Client: The target is a bacterial serine hydrolase, and the binder is a nanobody.

Target: MLADGSRLFSTATARQLTRIVTPIPINDPPPELSPLRTNFHGYALGLDIRDYRGHKLVTHTGGLPGYVSRIAMIPDVSLGVAVLTNQESGEAFDAIAFHILDHYLGAPPFDWIDGYQKVLTRTSESTAALERSATATRDATSKPSLPLAKYAGAYRDVWYGDIEIVEQGGRLSMRFTHTPALTGDLEHWQHDTFIVRWKDRELRADAYVTFALNPDGSIDQAKMRAVSPDTDFSFDFQDLLLKPLRQ

Starting binder: QVQLVESGGGLVQPGGSLRLSCAASGSTYKYNIMGWYRQAPGKQRELVAHIFLERLTVYADSVKGRFTISRDNAKNTVYLQMNSLKPEDTAVYYCNEEAIAVFTPDGPPEEPYNSWGQGTQVTVSS

The predicted pose of the binder on its target:
Amino acid sequence: MLADGSRLFSTATARQLTRIVTPIPINDPPPELSPLRTNFHGYALGLDIRDYRGHKLVTHTGGLPGYVSRIAMIPDVSLGVAVLTNQESGEAFDAIAFHILDHYLGAPPFDWIDGYQKVLTRTSESTAALERSATATRDATSKPSLPLAKYAGAYRDVWYGDIEIVEQGGRLSMRFTHTPALTGDLEHWQHDTFIVRWKDRELRADAYVTFALNPDGSIDQAKMRAVSPDTDFSFDFQDLLLKPLRQ
Amino acid sequence: QVQLVESGGGLVQPGGSLRLSCAASGSTYKYNIMGWYRQAPGKQRELVAHIFLERLTVYADSVKGRFTISRDNAKNTVYLQMNSLKPEDTAVYYCNEEAIAVFTPDGPPEEPYNSWGQGTQVTVSS
Repeated sequence: MLADGSRLFSTATARQLTRIVTPIPINDPPPELSPLRTNFHGYALGLDIRDYRGHKLVTHTGGLPGYVSRIAMIPDVSLGVAVLTNQESGEAFDAIAFHILDHYLGAPPFDWIDGYQKVLTRTSESTAALERSATATRDATSKPSLPLAKYAGAYRDVWYGDIEIVEQGGRLSMRFTHTPALTGDLEHWQHDTFIVRWKDRELRADAYVTFALNPDGSIDQAKMRAVSPDTDFSFDFQDLLLKPLRQ
Repeated sequence: QVQLVESGGGLVQPGGSLRLSCAASGSTYKYNIMGWYRQAPGKQRELVAHIFLERLTVYADSVKGRFTISRDNAKNTVYLQMNSLKPEDTAVYYCNEEAIAVFTPDGPPEEPYNSWGQGTQVTVSS
């Protein structure tokens, strides 16, 4: 609804923009963030859709020159919050946004700042511990089973779409075709396992990529798993089964 | 107009410590992010640490466990305690305040705004 009472879109178009097209598996939030428990979660035409405190919550992250914007809307009570900042502050955005939403919803007091700080601290400690353990058990002298070029190509997950792996100059890179922000370098970890290091380090979503081979040595499939179990799962790496589109 | 004045930089040996201070004046924003960025010669400016709403802290991976950001509300001053310094920490450190634009039913926000200090040099010499 615009300030003059007119609408930017028809009611039917507004519903279509907020209708879930791609469901996201529902997981319980961390205990420190318990009011985030949701019954529905998915993507609609570029928007994240979930329920929050009994309302449809519509969120989006966008870019402006010099800024990243985050928008959180609860349409059924005509409530919206927009937060503009740099990309390194996603958890702080969420804390600020939910603090403000709760005020206008008349929700029971909840200390979002404390909740997100506890999650950030635990994630940092958990990630450090997992990296130490993984490094301690890593066989860094191992080699990939195939020449690097053989890992390159297009891969598809039936539900989540396509990725592309490109070999150039003895290096592999990886890109999700439907999520351009997920572009990064593949670093050999051990055997046929690599780690993707995303160009955008503020995603904090590095993941193992493990290739399985057919008996003839060609690639059968690849699976992914986040390095940290506390990684935001809007990407759901553990659910991916990537099959080569060309062998 | 927000004015940010950094101090506390200097030369230190590897493994040493420094405490940076950033005194802020003229800030009127209800929701702000204050923090420290750094820029090494020939590199892009990068985030070191943020503090939101005086309590919520976020750190770059390269400094976690070694650096601590804090704020003294009474002095309107943000600190960066830097421990276990390494040669790769050598850079000009900049204080930053970002005014968060919040659109609510109660009216429009102030425009988004970034304010930067002039920087303080930190040199870790091996």

What is the site like?

Consultant: Largely nonpolar, with strands around target Gly80 to Thr85 and helices carrying target Ile96, Ile100 and Ile113. Numbering runs sequentially along each chain. All structures and binding effects here are computed, not measured.

Client: The first step changes CDR3's Ile100 to Val and Val102 to Thr. They contact target Val83 and Ile100, respectively. With only that difference, would binding stay the same?

Consultant: No, it is predicted to decrease, and no reliable pose emerges. Threonine's hydroxyl may suit that nonpolar patch poorly.

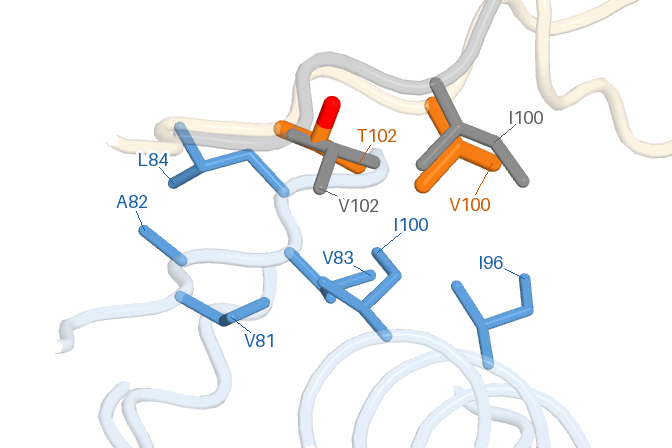
Ile100 to Val and Val102 to Thr near target Val83 and Ile100, with old side chains gray, new ones orange and target residues blue. These views use one predicted model apiece and draw its polar contacts as dashes; the text counts only contacts that most of the models share.

Client: Take Arg55 to Tyr, Leu56 to Ile and Thr57 to Pro in CDR2. Arg55 forms a salt bridge with target Asp111, while the others meet target Gln117. Should we expect improvement?

Consultant: No, expect a decline. The binder shifts and Tyr55 reaches target Ala92, Ala95 and Ile113, probably too little to replace the salt bridge and Thr57's hydrogen bonds.

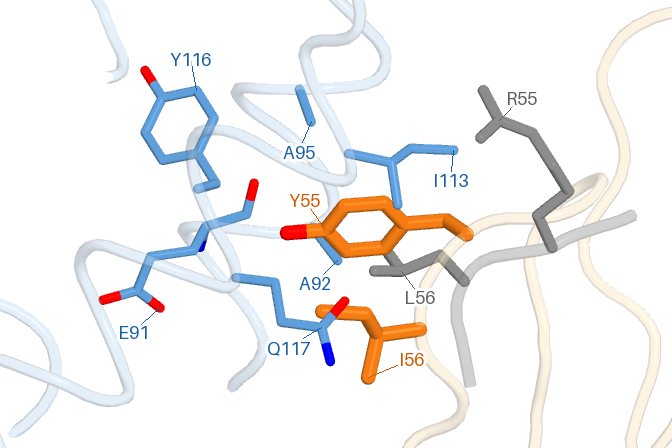
Arg55 to Tyr and Leu56 to Ile near target Ile113 and Gln117, old binder laid onto the new pose.

Client: Try Arg55 to Tyr, Leu56 to Glu and Phe103 to Ile. These touch target Asp111, Tyr116 and Ala82, respectively. Tighter or looser?

Consultant: Much looser, by prediction, with no dependable pose. Removing a positive charge and adding a negative one near target Asp111 could be costly.

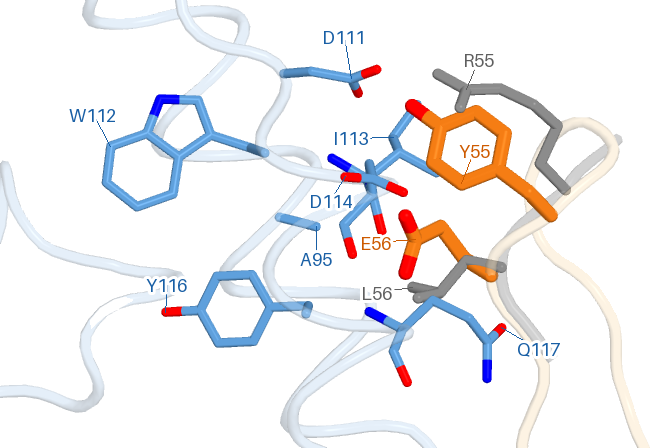
Leu56 to Glu and Arg55 to Tyr near target Asp111 and Tyr116, on the earlier pose.

Client: CDR1's Tyr31 and CDR3's Val102 rest on target Ile100, and Thr104 hydrogen-bonds to target Tyr104. Do Tyr31 to Asp, Val102 to Lys and Thr104 to Gln improve complementarity?

Consultant: No, modelled binding worsens sharply and the placement is uncertain. Charges against a nonpolar helix likely lose water without gaining partners.

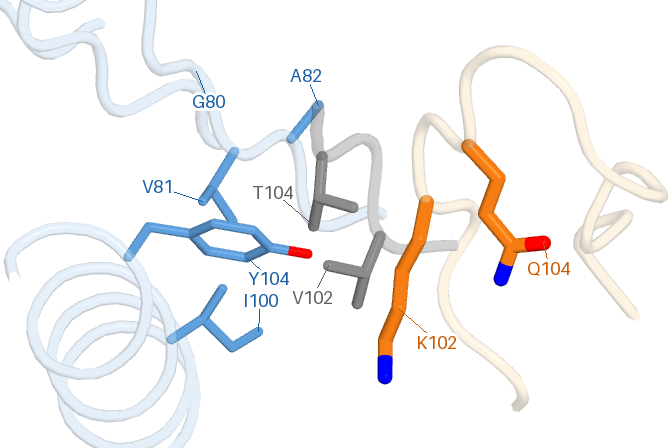
Val102 to Lys and Thr104 to Gln near target Ile100 and Tyr104, on the earlier pose.

Client: How would you classify Phe52 to Asn with Tyr113 to Trp? Phe52 covers target Ala92 and Ile96; Tyr113 has no lasting contact.

Consultant: Predicted binding is greatly decreased, without a credible pose. I suspect the loss of Phe52's hydrophobic ring.

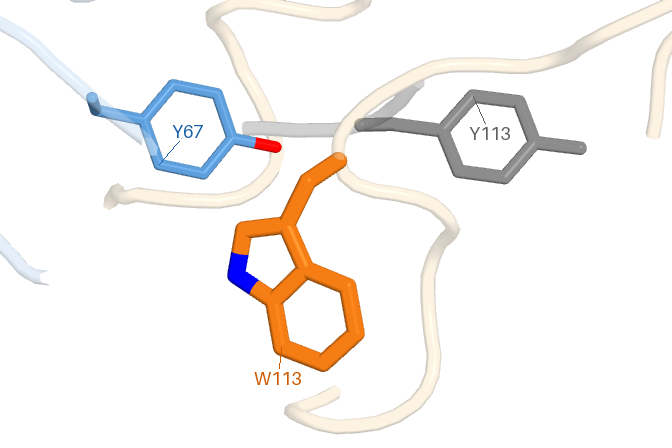
Tyr113 to Trp near target Tyr67, on the earlier pose.

Client: Tyr31 touches target Ile96 and Ile100, while Pro105 and Asp106 meet target Tyr104. Do Tyr31 to Phe, Pro105 to Ile and Asp106 to Leu strengthen the hold?

Consultant: No, computed binding stays roughly level. In a shifted pose, Phe31 spans target His99, Ile100, His103 and Tyr104, perhaps offsetting hydrogen bonds lost at binder positions 57 and 106. The starting binder remains the working design.

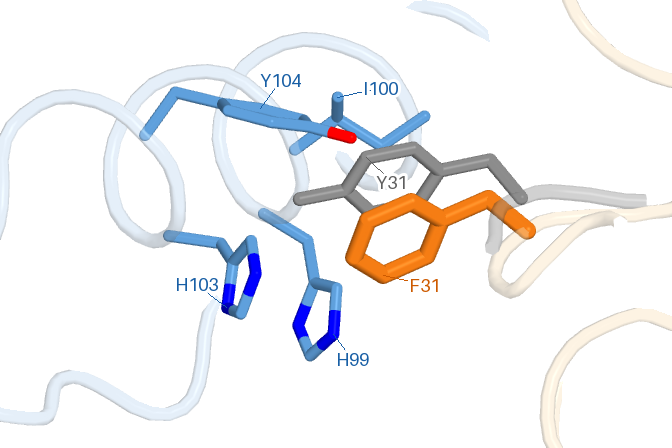
Tyr31 to Phe near target His99 and His103, old binder laid onto the new pose.

Client: Phe52 and Leu53 share target Ile96, and binder Ile100 meets target Val83. With Phe52 to Arg, Leu53 to Val and Ile100 to Leu, would binding hold steady?

Consultant: No, it is predicted to fall steeply, leaving no trustworthy pose. Arginine probably fits the hydrophobic helix face badly.

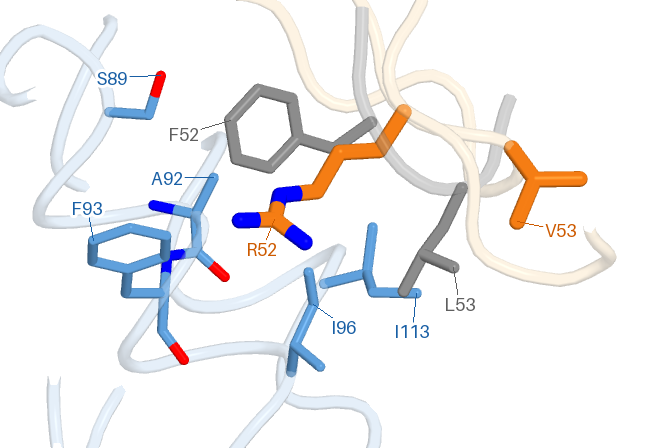
Phe52 to Arg and Leu53 to Val near target Ile96 and Ile113, on the earlier pose.

Client: Should Ala101 to Ile with Pro108 to Gly help? Ala101 only grazes target Ala82 to Leu84, and Pro108 makes no stable contact.

Consultant: Yes, improvement is expected, and this becomes the working design. The binder shifts, losing Thr57's hydrogen bonds, while Ile101 lies against target Ala82 and pairs with its backbone. A beta-branched residue may favor that strand pairing, though Gly108, still unengaged, could help the loop adjust.

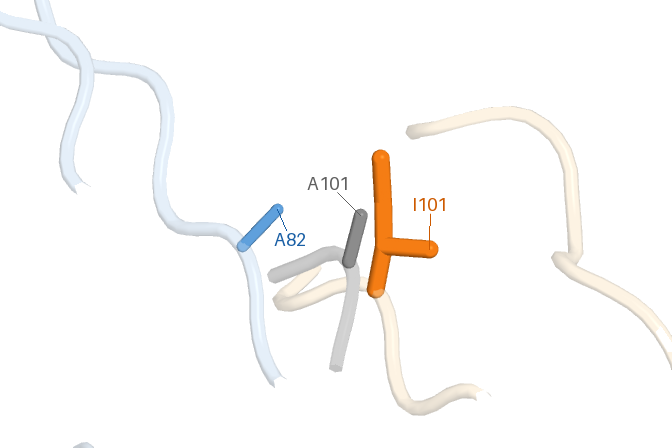
Ala101 to Ile at target Ala82, old binder laid onto the new pose.

Client: Now Val58 to Thr, Glu98 to Gln and Phe103 to Trp. Val58 brushes target Ala92, Glu98 touches target Thr85, and Phe103 pairs with target Gly80's backbone. Tighter or looser?

Consultant: Tighter, as modelled, so all three carry forward. Trp103 keeps the pairing and extends over target Val81 and Ala82, while Gln98 hydrogen-bonds to target Leu84's backbone. Either could explain the gain; Thr58 remains marginal.

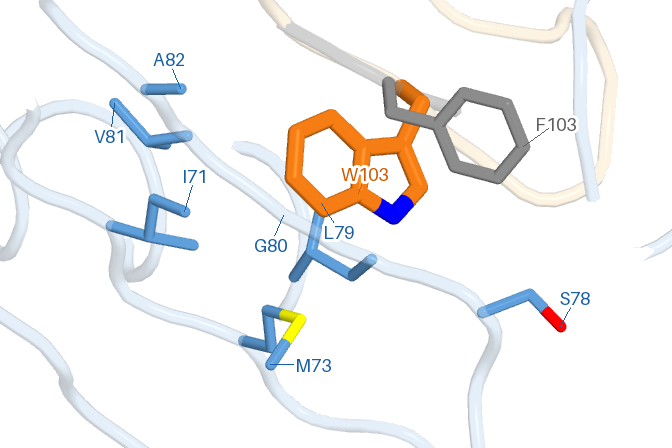
Phe103 to Trp beside target Gly80, Val81 and Ala82.

Client: Tyr31 now touches target Ile100, while Phe52 and Leu56 share target Ile96 and Ile113. Do Tyr31 to Gln, Phe52 to Val and Leu56 to Ile improve the fit?

Consultant: No, predicted binding is far worse, with no convincing pose. Losing both rings probably leaves the helix poorly covered.

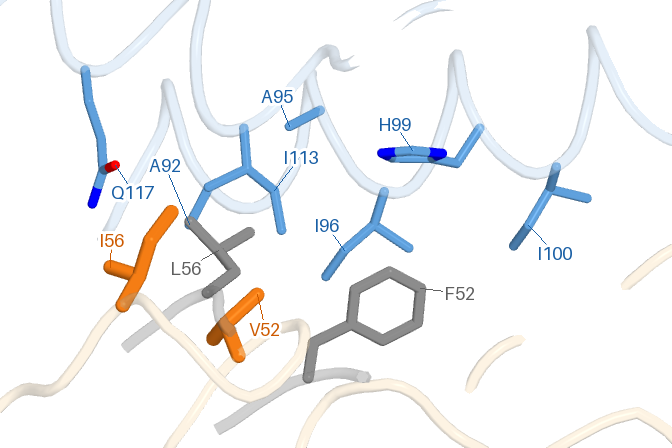
Leu56 to Ile and Phe52 to Val near target Ile96 and Ile113.

Client: Classify Leu53 to Arg, Arg55 to Lys, Ile101 to Phe and Val102 to Ile. In order, they contact target His99, Asp111, Ala82 and Ile100.

Consultant: Binding is strongly decreased in the prediction, and the pose is unresolved. Even conservative swaps alter shape, but no single edit can be blamed.

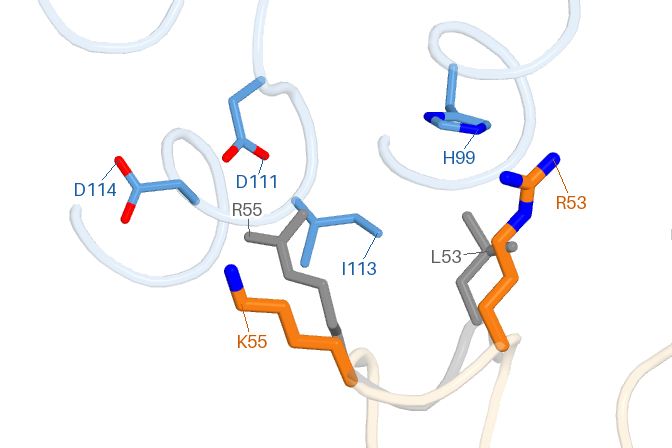
Arg55 to Lys and Leu53 to Arg near target Asp111 and His99, on the earlier pose.

Client: Tyr31 and Phe52 share target Ile100, Leu53 meets target His99, and Pro105 skims target Ser78. Do Tyr31 to Thr, Phe52 to Trp, Leu53 to Glu and Pro105 to Ser strengthen binding?

Consultant: No, computed binding weakens. The pose shifts, Thr31 and Glu53 disengage, and Trp52 misses target Ile100. Ser105's new backbone hydrogen bond with target Ser78 apparently cannot compensate.

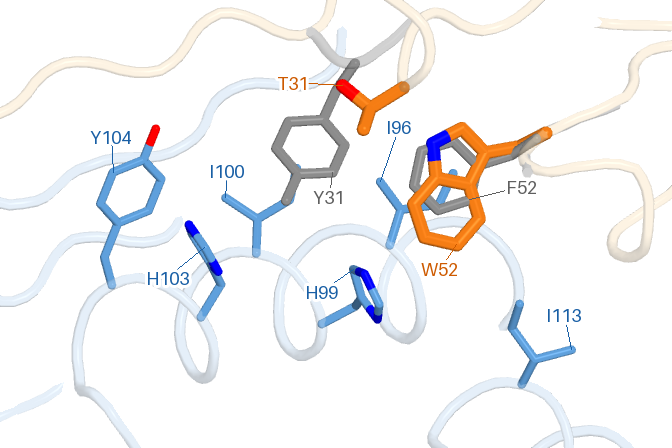
Phe52 to Trp and Tyr31 to Thr near target Ile96 and Ile100.

Client: Suppose Tyr29 to Ala, Thr57 to Ala, Ile100 to Val and Glu110 to Asn. Only binder Ile100 has steady contacts, with target Val83 and Ile100. Would binding stay the same?

Consultant: No, it is predicted to increase, giving a new working design. Val100 touches target Val83 and Ile96, and Ala57 grazes target Gln117, which hardly explains the gain. Valine's acceptance here casts suspicion on Thr102 in the first step, although the background differs.

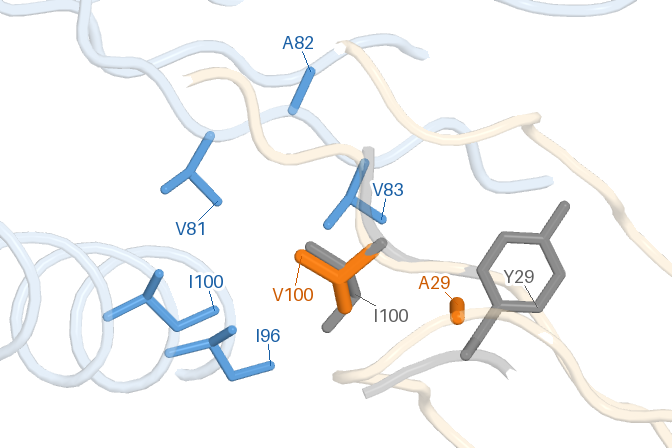
Ile100 to Val and Tyr29 to Ala, with target Val83 and Ile96.

Client: Lys30 lightly touches target His103 and Tyr104, and Leu53 rests on target His99. Should Lys30 to Glu with Leu53 to Gly help?

Consultant: No, expect no meaningful change, so neither is kept. Glu30 hydrogen-bonds to target Tyr104 and binder Asp61 gains a salt bridge with target Arg204, perhaps balancing Leu53's lost contact.

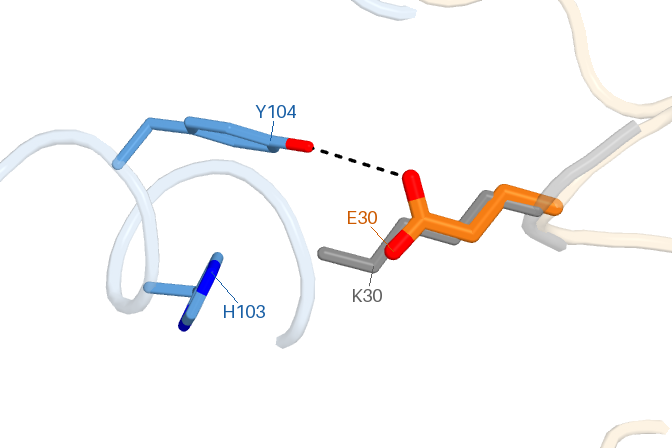
Lys30 to Glu near target His103 and Tyr104.

Client: Consider Phe52 to Tyr, Arg55 to Thr, Gln98 to Phe and Thr104 to Asp. They touch target Ile96, Asp111, Thr85 (faintly) and Tyr104, respectively. Tighter or looser?

Consultant: Far looser, the prediction says, with no settled pose. Threonine cannot keep the salt bridge, and tyrosine's hydroxyl may disturb nonpolar packing.

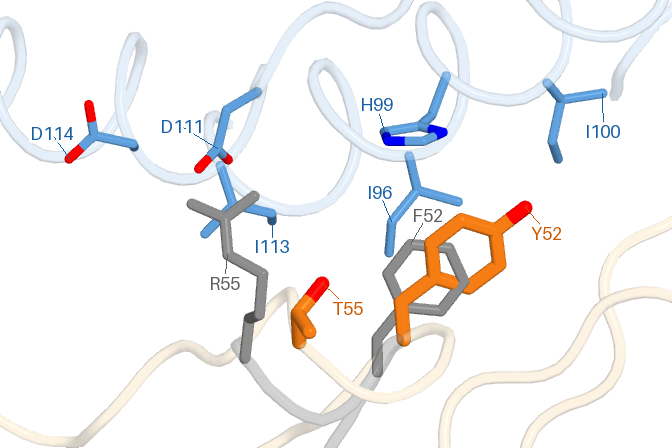
Phe52 to Tyr and Arg55 to Thr near target Ile96 and Asp111.

Client: Ile101 pairs with target Ala82, while Thr58 and Pro105 graze target Ala92 and Ser78. Do Thr58 to Asp, Ile101 to Tyr and Pro105 to Asn improve complementarity?

Consultant: No, modelled binding worsens. Tyr101 keeps the pairing and Asn105 hydrogen-bonds to target Ser78, but Asp58 disengages and binder Ile33 leaves target Val83. The cause is unclear.

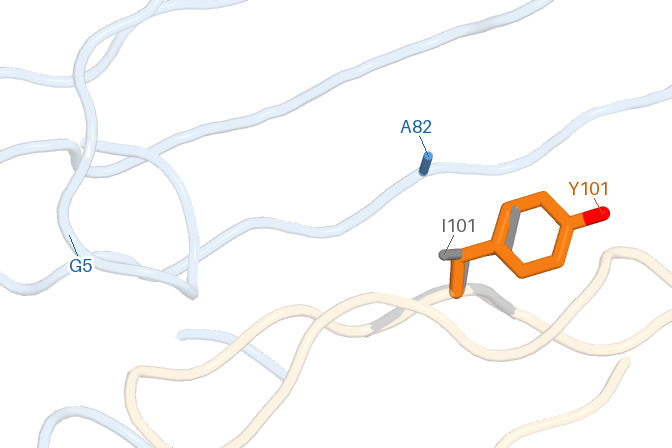
Ile101 to Tyr near target Ala82 and Gly5.

Client: Which design is best overall?

Consultant: The working design, predicted to bind far better than the start, with a confidently modelled interface: QVQLVESGGGLVQPGGSLRLSCAASGSTAKYNIMGWYRQAPGKQRELVAHIFLERLATYADSVKGRFTISRDNAKNTVYLQMNSLKPEDTAVYYCNEQAVIVWTPDGGPNEPYNSWGQGTQVTVSS

It carries Tyr29 to Ala, Thr57 to Ala, Val58 to Thr, Glu98 to Gln, Ile100 to Val, Ala101 to Ile, Phe103 to Trp, Pro108 to Gly and Glu110 to Asn.

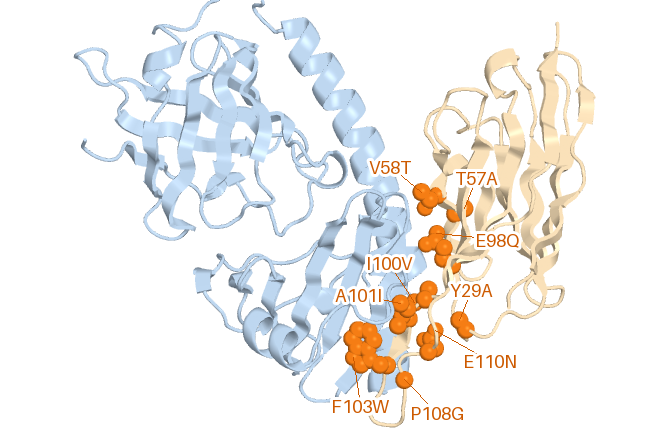
The final complex, target pale blue and binder pale orange, with changed side chains as orange spheres.

Client: So what does this target want?

Consultant: The predictions favor a hydrophobic CDR3 stretch, Val100, Ile101, Val102 and Trp103, that pairs with the backbone of target Ala82 and Gly80 and covers nearby nonpolar residues. On the helices, they favor an aromatic at binder position 31, Phe52 and Leu56, with Arg55 bridging to target Asp111.

Avoid polar or charged residues in those hydrophobic positions, and don't count on extra peripheral hydrogen bonds to replace lost packing. Every variant replacing Phe52, Arg55, Leu56 or Val102 has weaker predicted binding, though always alongside other edits, so each position's share is an inference.